User: The target is Hydroxylase, with this sequence: MKIHYLEIVTADVESVCSAYEHSQNAHFSAPDEMLGGARTSVLSDGSMVGVRAPLRETETSVVRPYWLVEDIEKAVSDVQAQGAEIAVPPLEIPSKGKFAIYILGGTEQGFWQL
The starting minibinder is: RRILTIRFFSPEGKLTYEEMIKIVEDVEEGKLDIEKEEKEKVGDNELIKFYFKYKDKKYLLIIVYIN

Model: All structures and binding changes here are computed predictions, unconfirmed by measurement.

User: What do the binder edits Glu25Lys, Asp44Lys and Asn45Ser do in the first round?

Model: The design is predicted to bind better and becomes the parent sequence. In a binder loop, Asp44 only grazes target Glu85, whereas Lys44 rests against it, plausibly turning repulsion into attraction. Ser45 trades a hydrogen bond with target Glu85 for one with the backbone of target Ala87. Helix position 25 still meets target Arg56. No single edit can be credited.

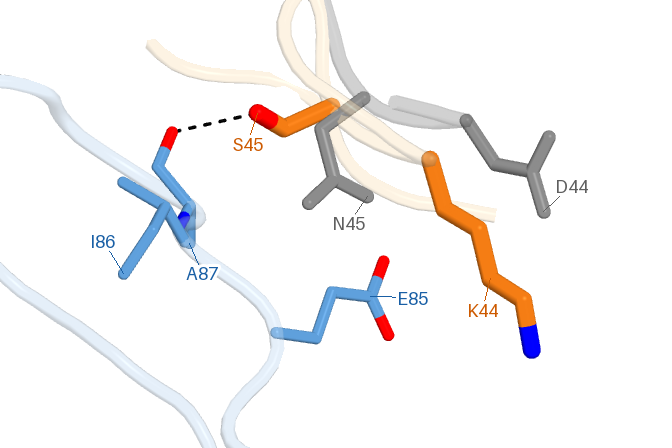
Asn45Ser and Asp44Lys, with old side chains gray, new ones orange, and target Glu85, Ile86 and Ala87 blue. The close-ups each come from a single predicted structure, whose polar contacts are dashed; the text counts only contacts that most of the models share.

User: What about Ile6Val, Val42Phe and Val64Thr?

Model: Predicted affinity is lower, so the parent sequence stays. On the first strand, Val6 keeps target Leu55 but no longer reaches Glu59, and binder Thr5 loses target Arg52 and Ile101. Phe42 finds no new partners. Thr64 puts a hydroxyl beside the nonpolar target Val88, which may be a poor match.

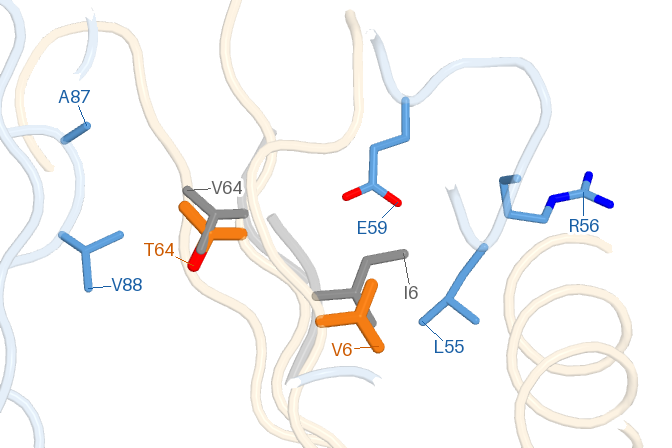
Ile6Val and Val64Thr with target Leu55, Glu59 and Val88.

User: How do Arg7Tyr, Leu15Ile and Glu40Phe fare?

Model: They underperform in silico and are dropped. Tyr7 removes a positive charge near target Arg52 and Arg64, but gives up the salt bridge to target Glu7 and the hydrogen bond to target Tyr66. Loop residue Ile15 loses its backbone hydrogen bond to target Glu33, and Phe40 makes no lasting contact. The polar losses seem to go uncompensated.

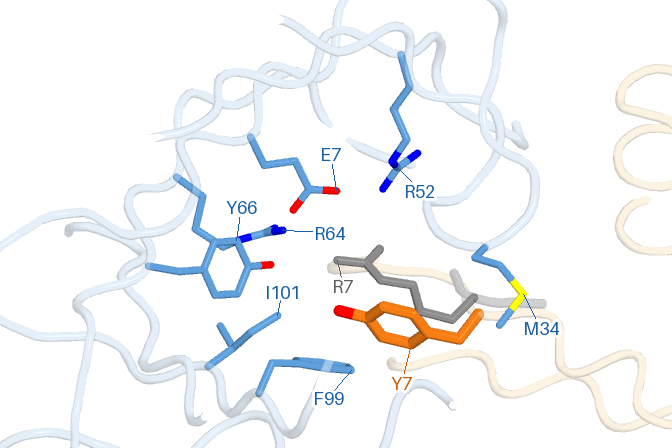
Arg7Tyr with target Glu7, Arg52, Arg64, Tyr66 and Phe99.

User: And Ile3Tyr, Leu4Arg and Ile21Val?

Model: This design is far less likely to bind, by the model, and is discarded. Tyr3 adds hydrogen bonds to target Arg56 and Thr60, Arg4 forms a salt bridge with target Glu108, and Val21 settles against target Leu55. However, binder Arg2 loses its own bonds to target Thr60 and Glu108. Replacing leucine with a charge beside target Ile101 and Ile103 may also cost more than the new contacts return.

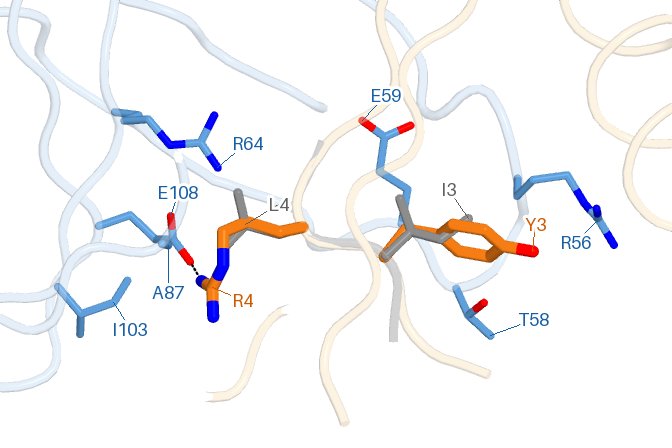
Leu4Arg and Ile3Tyr with target Arg56, Thr58, Ile103 and Glu108.

User: What happens with Lys14Ser, Glu28Arg and Lys49Glu?

Model: Predicted binding is far worse, and the parent sequence stands. The binder cannot be placed reliably, so only the old contacts offer clues. Helix residue Glu28 forms a salt bridge with target Arg56, which an arginine would presumably repel. Lys14 and Lys49 only brush the target, though their edits may contribute.

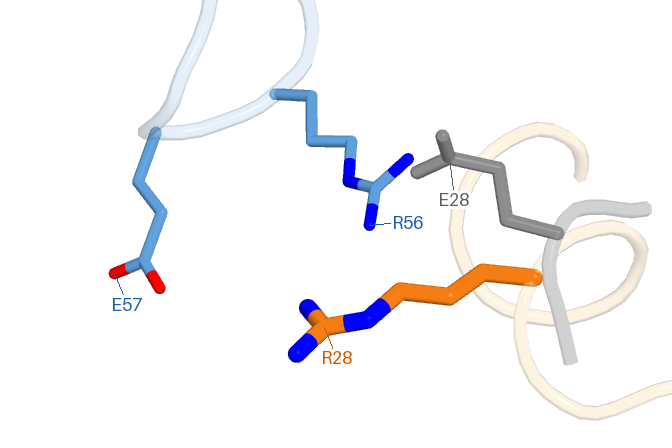
Glu28Arg with target Arg56 and Glu57.

User: What comes of Ile3Phe, Gly13Ala and Lys49Ser?

Model: The set is computed to be strongly unfavorable and is not kept. Phe3 still lies against target Arg56 and Glu59 but loses backbone pairing with Thr58, while binder Leu4 lets go of target Arg64 and Ile101. A bulky ring may displace this stretch of the first strand. Positions 13 and 49 have little contact before or after.

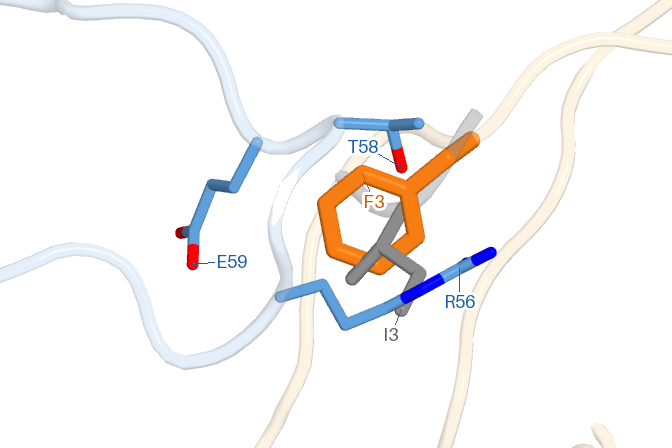
Ile3Phe with target Arg56, Thr58 and Glu59.

User: What is the effect of Lys14Thr, Val24Ala and Val64Phe?

Model: The design is predicted to bind worse, so the parent sequence is unchanged. On the fourth strand, Phe64 reaches target Leu91 as well as Val88, but binder Ser45 loses its hydrogen bond to the backbone of target Ala87, and binder Arg7 loses its bond to target Tyr66. The larger ring may nudge these polar partners apart. Thr14 remains at the fringe of target Glu33, and Ala24 still meets target Arg56.

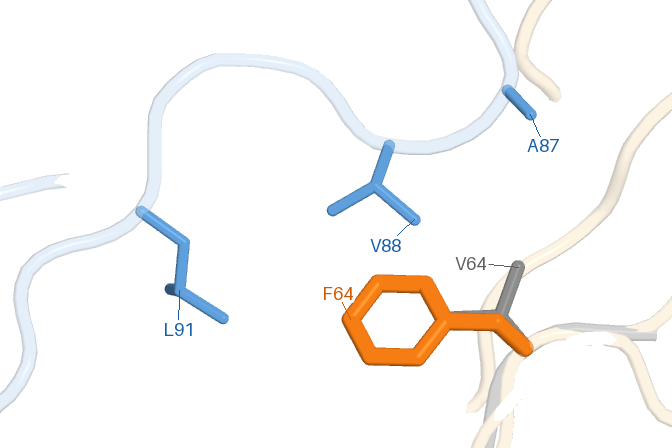
Val64Phe with target Ala87, Val88 and Leu91.

User: How about Thr5Pro, Tyr17Thr and Asp26Glu?

Model: Predicted affinity is much lower, so none carries forward. Pro5 loses the hydrogen bond to target Arg52, and neighboring backbone bonds to target Thr58 and Arg64 vanish, consistent with proline distorting a strand. On the helix, Thr17 gives up tyrosine's hydrogen bonds to the backbone of target Ala53 and Pro54 and scarcely reaches Leu55. Position 26 stays off the interface.

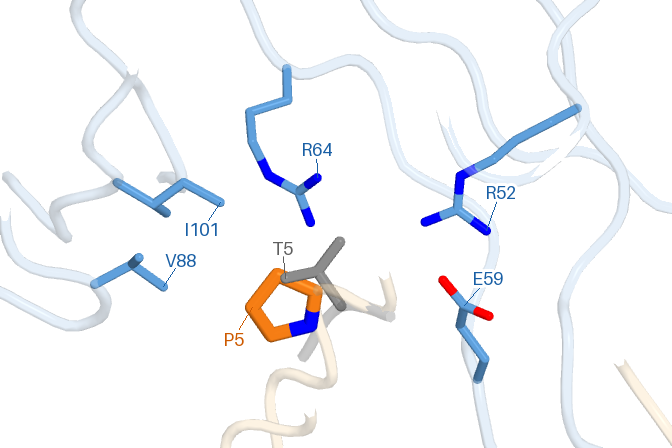
Thr5Pro with target Arg52, Arg64 and Ile101.

User: What do Ile21Val, Val24Ile and Glu40Gln do?

Model: Predicted affinity is about the same, and the parent sequence is retained. On the helix, the larger Ile24 touches target Leu55 as well as Arg56, while Val21 and Gln40 remain marginal. Binder Thr5 loses its hydrogen bond to target Arg52, and binder Met20 slips from target Glu33 and Gly36, so gains and losses may cancel.

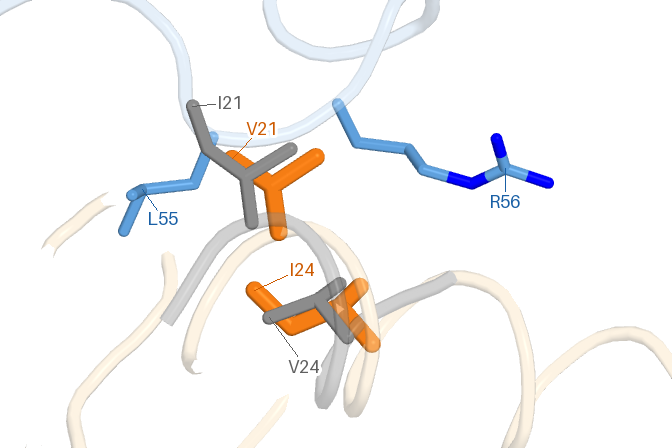
Val24Ile and Ile21Val with target Leu55 and Arg56.

User: And a round with Ile3His, Ile6Tyr and Leu47Phe?

Model: It underperforms by a wide margin in silico and is set aside. His3 hydrogen-bonds to target Thr58, but the backbone pairing there is gone. Tyr6 adds target Arg56, and Phe47 sits more firmly on target Val88 and Pro89. Meanwhile binder Leu4 loses target Arg64 and Glu108, and binder Thr5 loses target Ile101, again suggesting that rings here unseat the first strand.

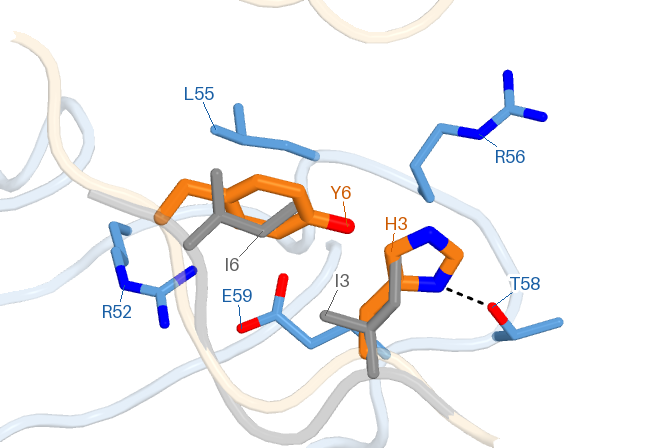
Ile3His and Ile6Tyr with target Leu55, Arg56, Thr58 and Glu59.

User: What about Ile6Val, Arg7Asn, Asp33Lys and Tyr59Trp?

Model: This design outperforms the parent sequence in silico and replaces it. Asn7 gives up arginine's bonds to target Glu7 and Tyr66, but hydrogen-bonds to the backbone of target Met34 and removes the charge near target Arg52 and Arg64. Binder Val6 and Phe8 pair backbone to backbone with target Gly36 and Glu33, respectively. Trp59 leans on that glutamate, while binder Lys33 makes no stable contact. A closer fit along this target loop may explain the gain, though Ile6Val also appears in an earlier losing set.

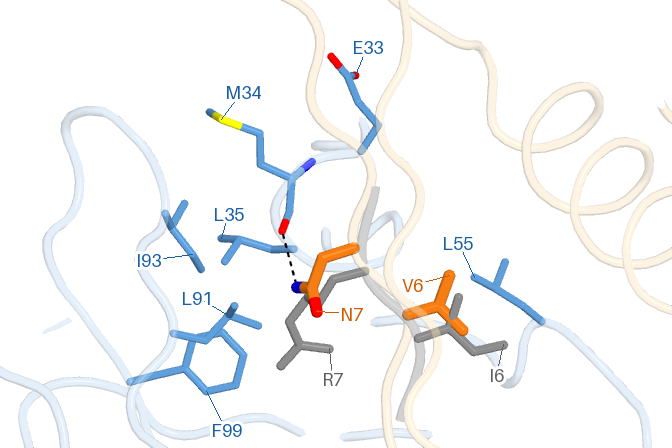
Arg7Asn and Ile6Val with target Glu33, Met34, Leu55 and Phe99.

User: How do Arg1Gln, Met20Ser and Glu28Gln turn out?

Model: By the model, the design is far less likely to bind, and it is dropped. No dependable bound arrangement emerges. In the parent sequence, Met20 covers target Glu33 and Gly37, and Glu28 pairs with target Arg56. Serine probably lacks the reach, and glutamine cannot form a salt bridge. Arg1 has little contact to lose.

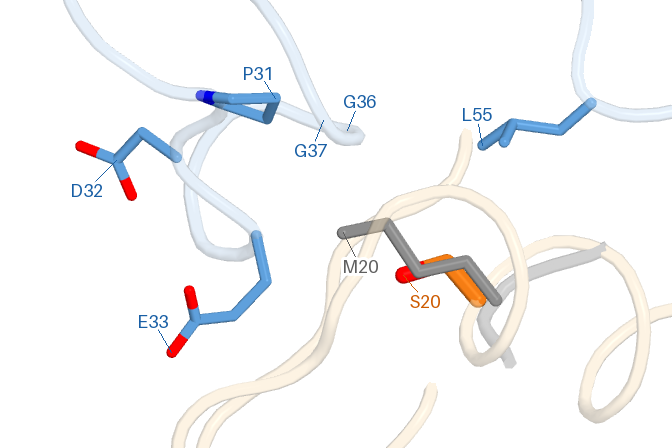
Met20Ser with target Glu33, Gly36 and Gly37.

User: What of Arg1Tyr, Ile3Tyr, Met20Arg and Trp59Lys?

Model: They are computed to be highly unfavorable and are not adopted. The binder's placement is too uncertain to read new contacts. Met20 and Trp59 both lie against target Glu33 in the parent sequence, and positive charges may be poor substitutes for their nonpolar surfaces, even beside an acid. The ring at position 3 is another suspect.

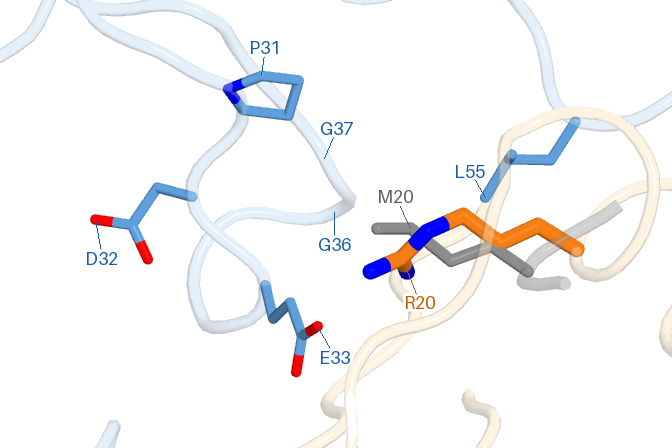
Met20Arg with target Asp32, Glu33 and Gly37.

User: And Arg2Asn, Phe8Met and Val24Ala?

Model: The variant is predicted to bind worse, leaving the parent sequence in place. Asn2 touches target Thr60 but cannot keep the salt bridge to target Glu108. Met8 loses backbone pairing with target Glu33, and the nearby bonds to target Met34 and Gly36 go too, suggesting a strand loosened at both ends. Ala24 still contacts target Arg56.

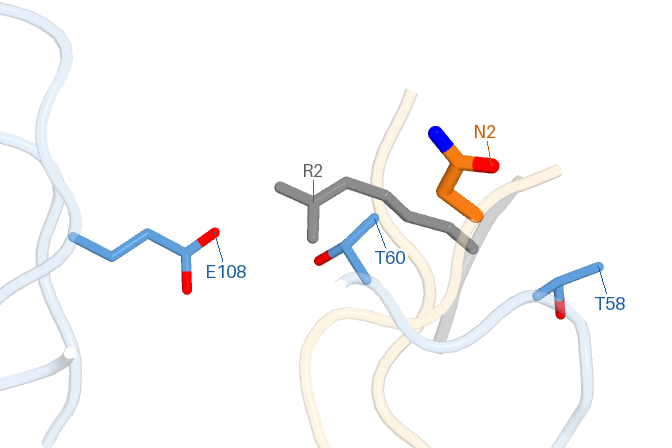
Arg2Asn with target Thr58, Thr60 and Glu108.

User: What happens with Ile21Val, Leu47Met and Leu61Ala?

Model: Predicted affinity is higher, and this becomes the parent sequence. On the third strand, flexible Met47 nestles against target Pro89, which leucine only skims. Val21 likewise closes on target Leu55, while position 61 stays out of contact. Snugger nonpolar packing is a plausible cause, but Ile21Val also occurs in neutral and losing sets, and no edit is isolated.

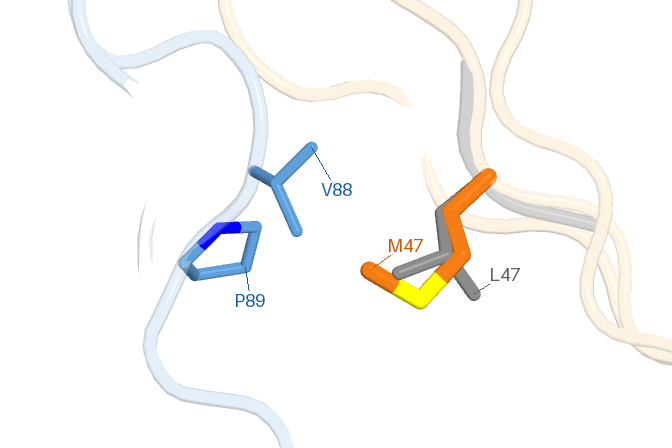
Leu47Met with target Val88 and Pro89.

User: How about Arg1Gln, Leu4Asp, Asn7Lys and Met47Phe?

Model: The design is predicted to bind far worse and is rejected. Asp4 loses the backbone bond to target Arg64 and the contact with target Ile101, where a charge is probably unwelcome. Lys7 loses the bond to target Met34, and Gln1 has no lasting partner. Phe47 adds target Leu91, apparently too little to compensate.

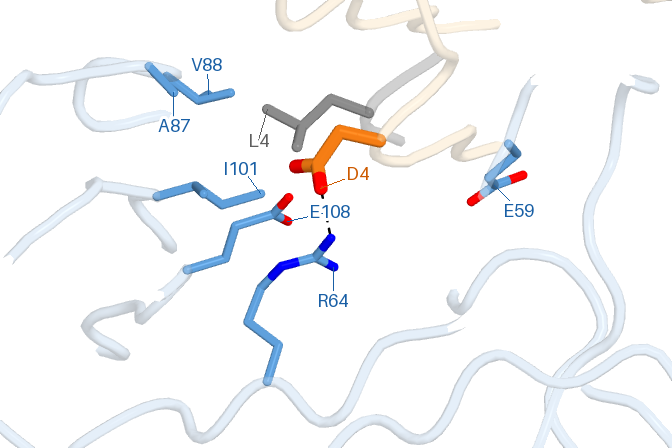
Leu4Asp with target Arg64, Ile101 and Glu108.

User: What do Leu4Val, Met20Arg and Met47Trp do?

Model: They underperform heavily in silico, so the parent sequence holds. Val4 keeps leucine's contacts with target Arg64 and Ile101, and Trp47 stays on target Pro89. Arg20, however, leaves target Glu33 and Gly37 for Leu55, and binder positions 6 to 8 lose their hydrogen bonds to the target loop. Met20 may therefore help hold that loop against the strand.

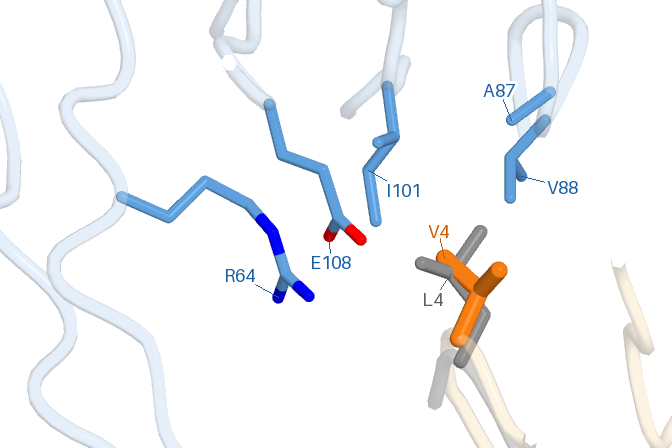
Leu4Val with target Arg64, Val88 and Ile101.

User: And Leu4His, Phe8Ile and Phe9Asp?

Model: Predicted affinity is far lower, and the edits are left behind. No trustworthy complex is predicted. In the parent sequence, Phe9 sits among target Met34, Ile93 and Pro94, a nonpolar patch likely to suit aspartate poorly. The other edits alter residues whose backbones bond to target Arg64 and Glu33, so the cause may be shared.

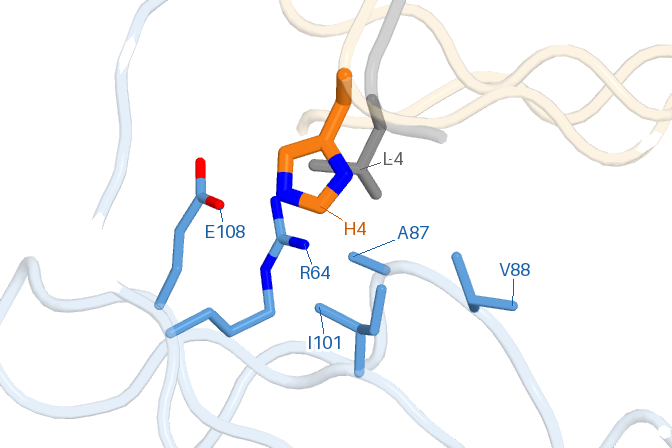
Leu4His with target Arg64, Ala87 and Ile101.

User: What about Arg2Tyr, Lys25Asp and Trp59Asn?

Model: This set is computed to be very unfavorable and is not kept. Asp25 gains a salt bridge with target Arg56, but Tyr2 forfeits the bonds to target Thr60 and Glu108, and Asn59 no longer holds target Glu33. Binder positions 3 to 5 also shed contacts, and together these losses probably outweigh the new charge pair.

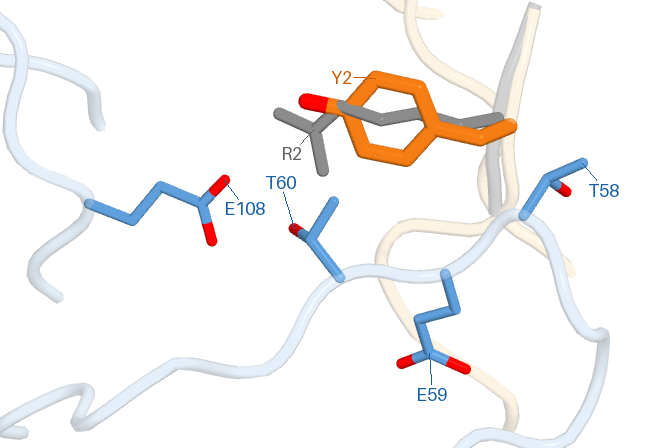
Arg2Tyr with target Thr58, Thr60 and Glu108.

User: Which design is best overall, and what does this target want?

Model: The best is predicted to bind far better than the start, with a confidently modelled interface. It carries Ile6Val, Arg7Asn, Ile21Val, Glu25Lys, Asp33Lys, Asp44Lys, Asn45Ser, Leu47Met, Tyr59Trp and Leu61Ala: RRILTVNFFSPEGKLTYEEMVKIVKDVEEGKLKIEKEEKEKVGKSEMIKFYFKYKDKKWLAIIVYIN

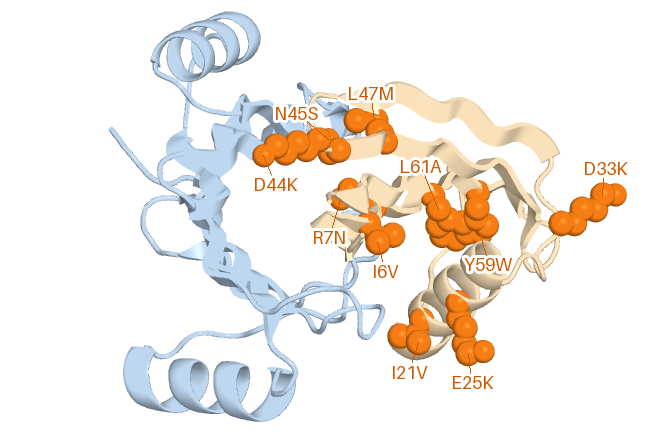
The final complex, with the target pale blue, the binder pale orange and side chains that differ from the start as orange spheres.

Because edits come in groups, each positional preference is an inference. The predictions favor a first strand held by backbone hydrogen bonds, with Arg2 pairing with target Glu108, aliphatic Ile3, Leu4 and Val6, small polar Asn7 bonding to target Met34, and aromatic Phe8 and Phe9 beside target Glu33 and Ile93, respectively.

On the helix, they favor Tyr17 and Val21 around target Leu55, Met20 joining the fourth strand's Trp59 against target Glu33, and acidic Glu28 facing target Arg56. Along target Glu85 to Pro89, they favor positive Lys44, small polar Ser45, flexible Met47 and compact Val64.

They disfavor sets that put rings at binder positions 3 or 47, charges at 4, 9 or 20, or proline at 5, and those that remove the salt bridges of Arg2 or Glu28. Extra side-chain contacts seldom make up for a loosened first strand.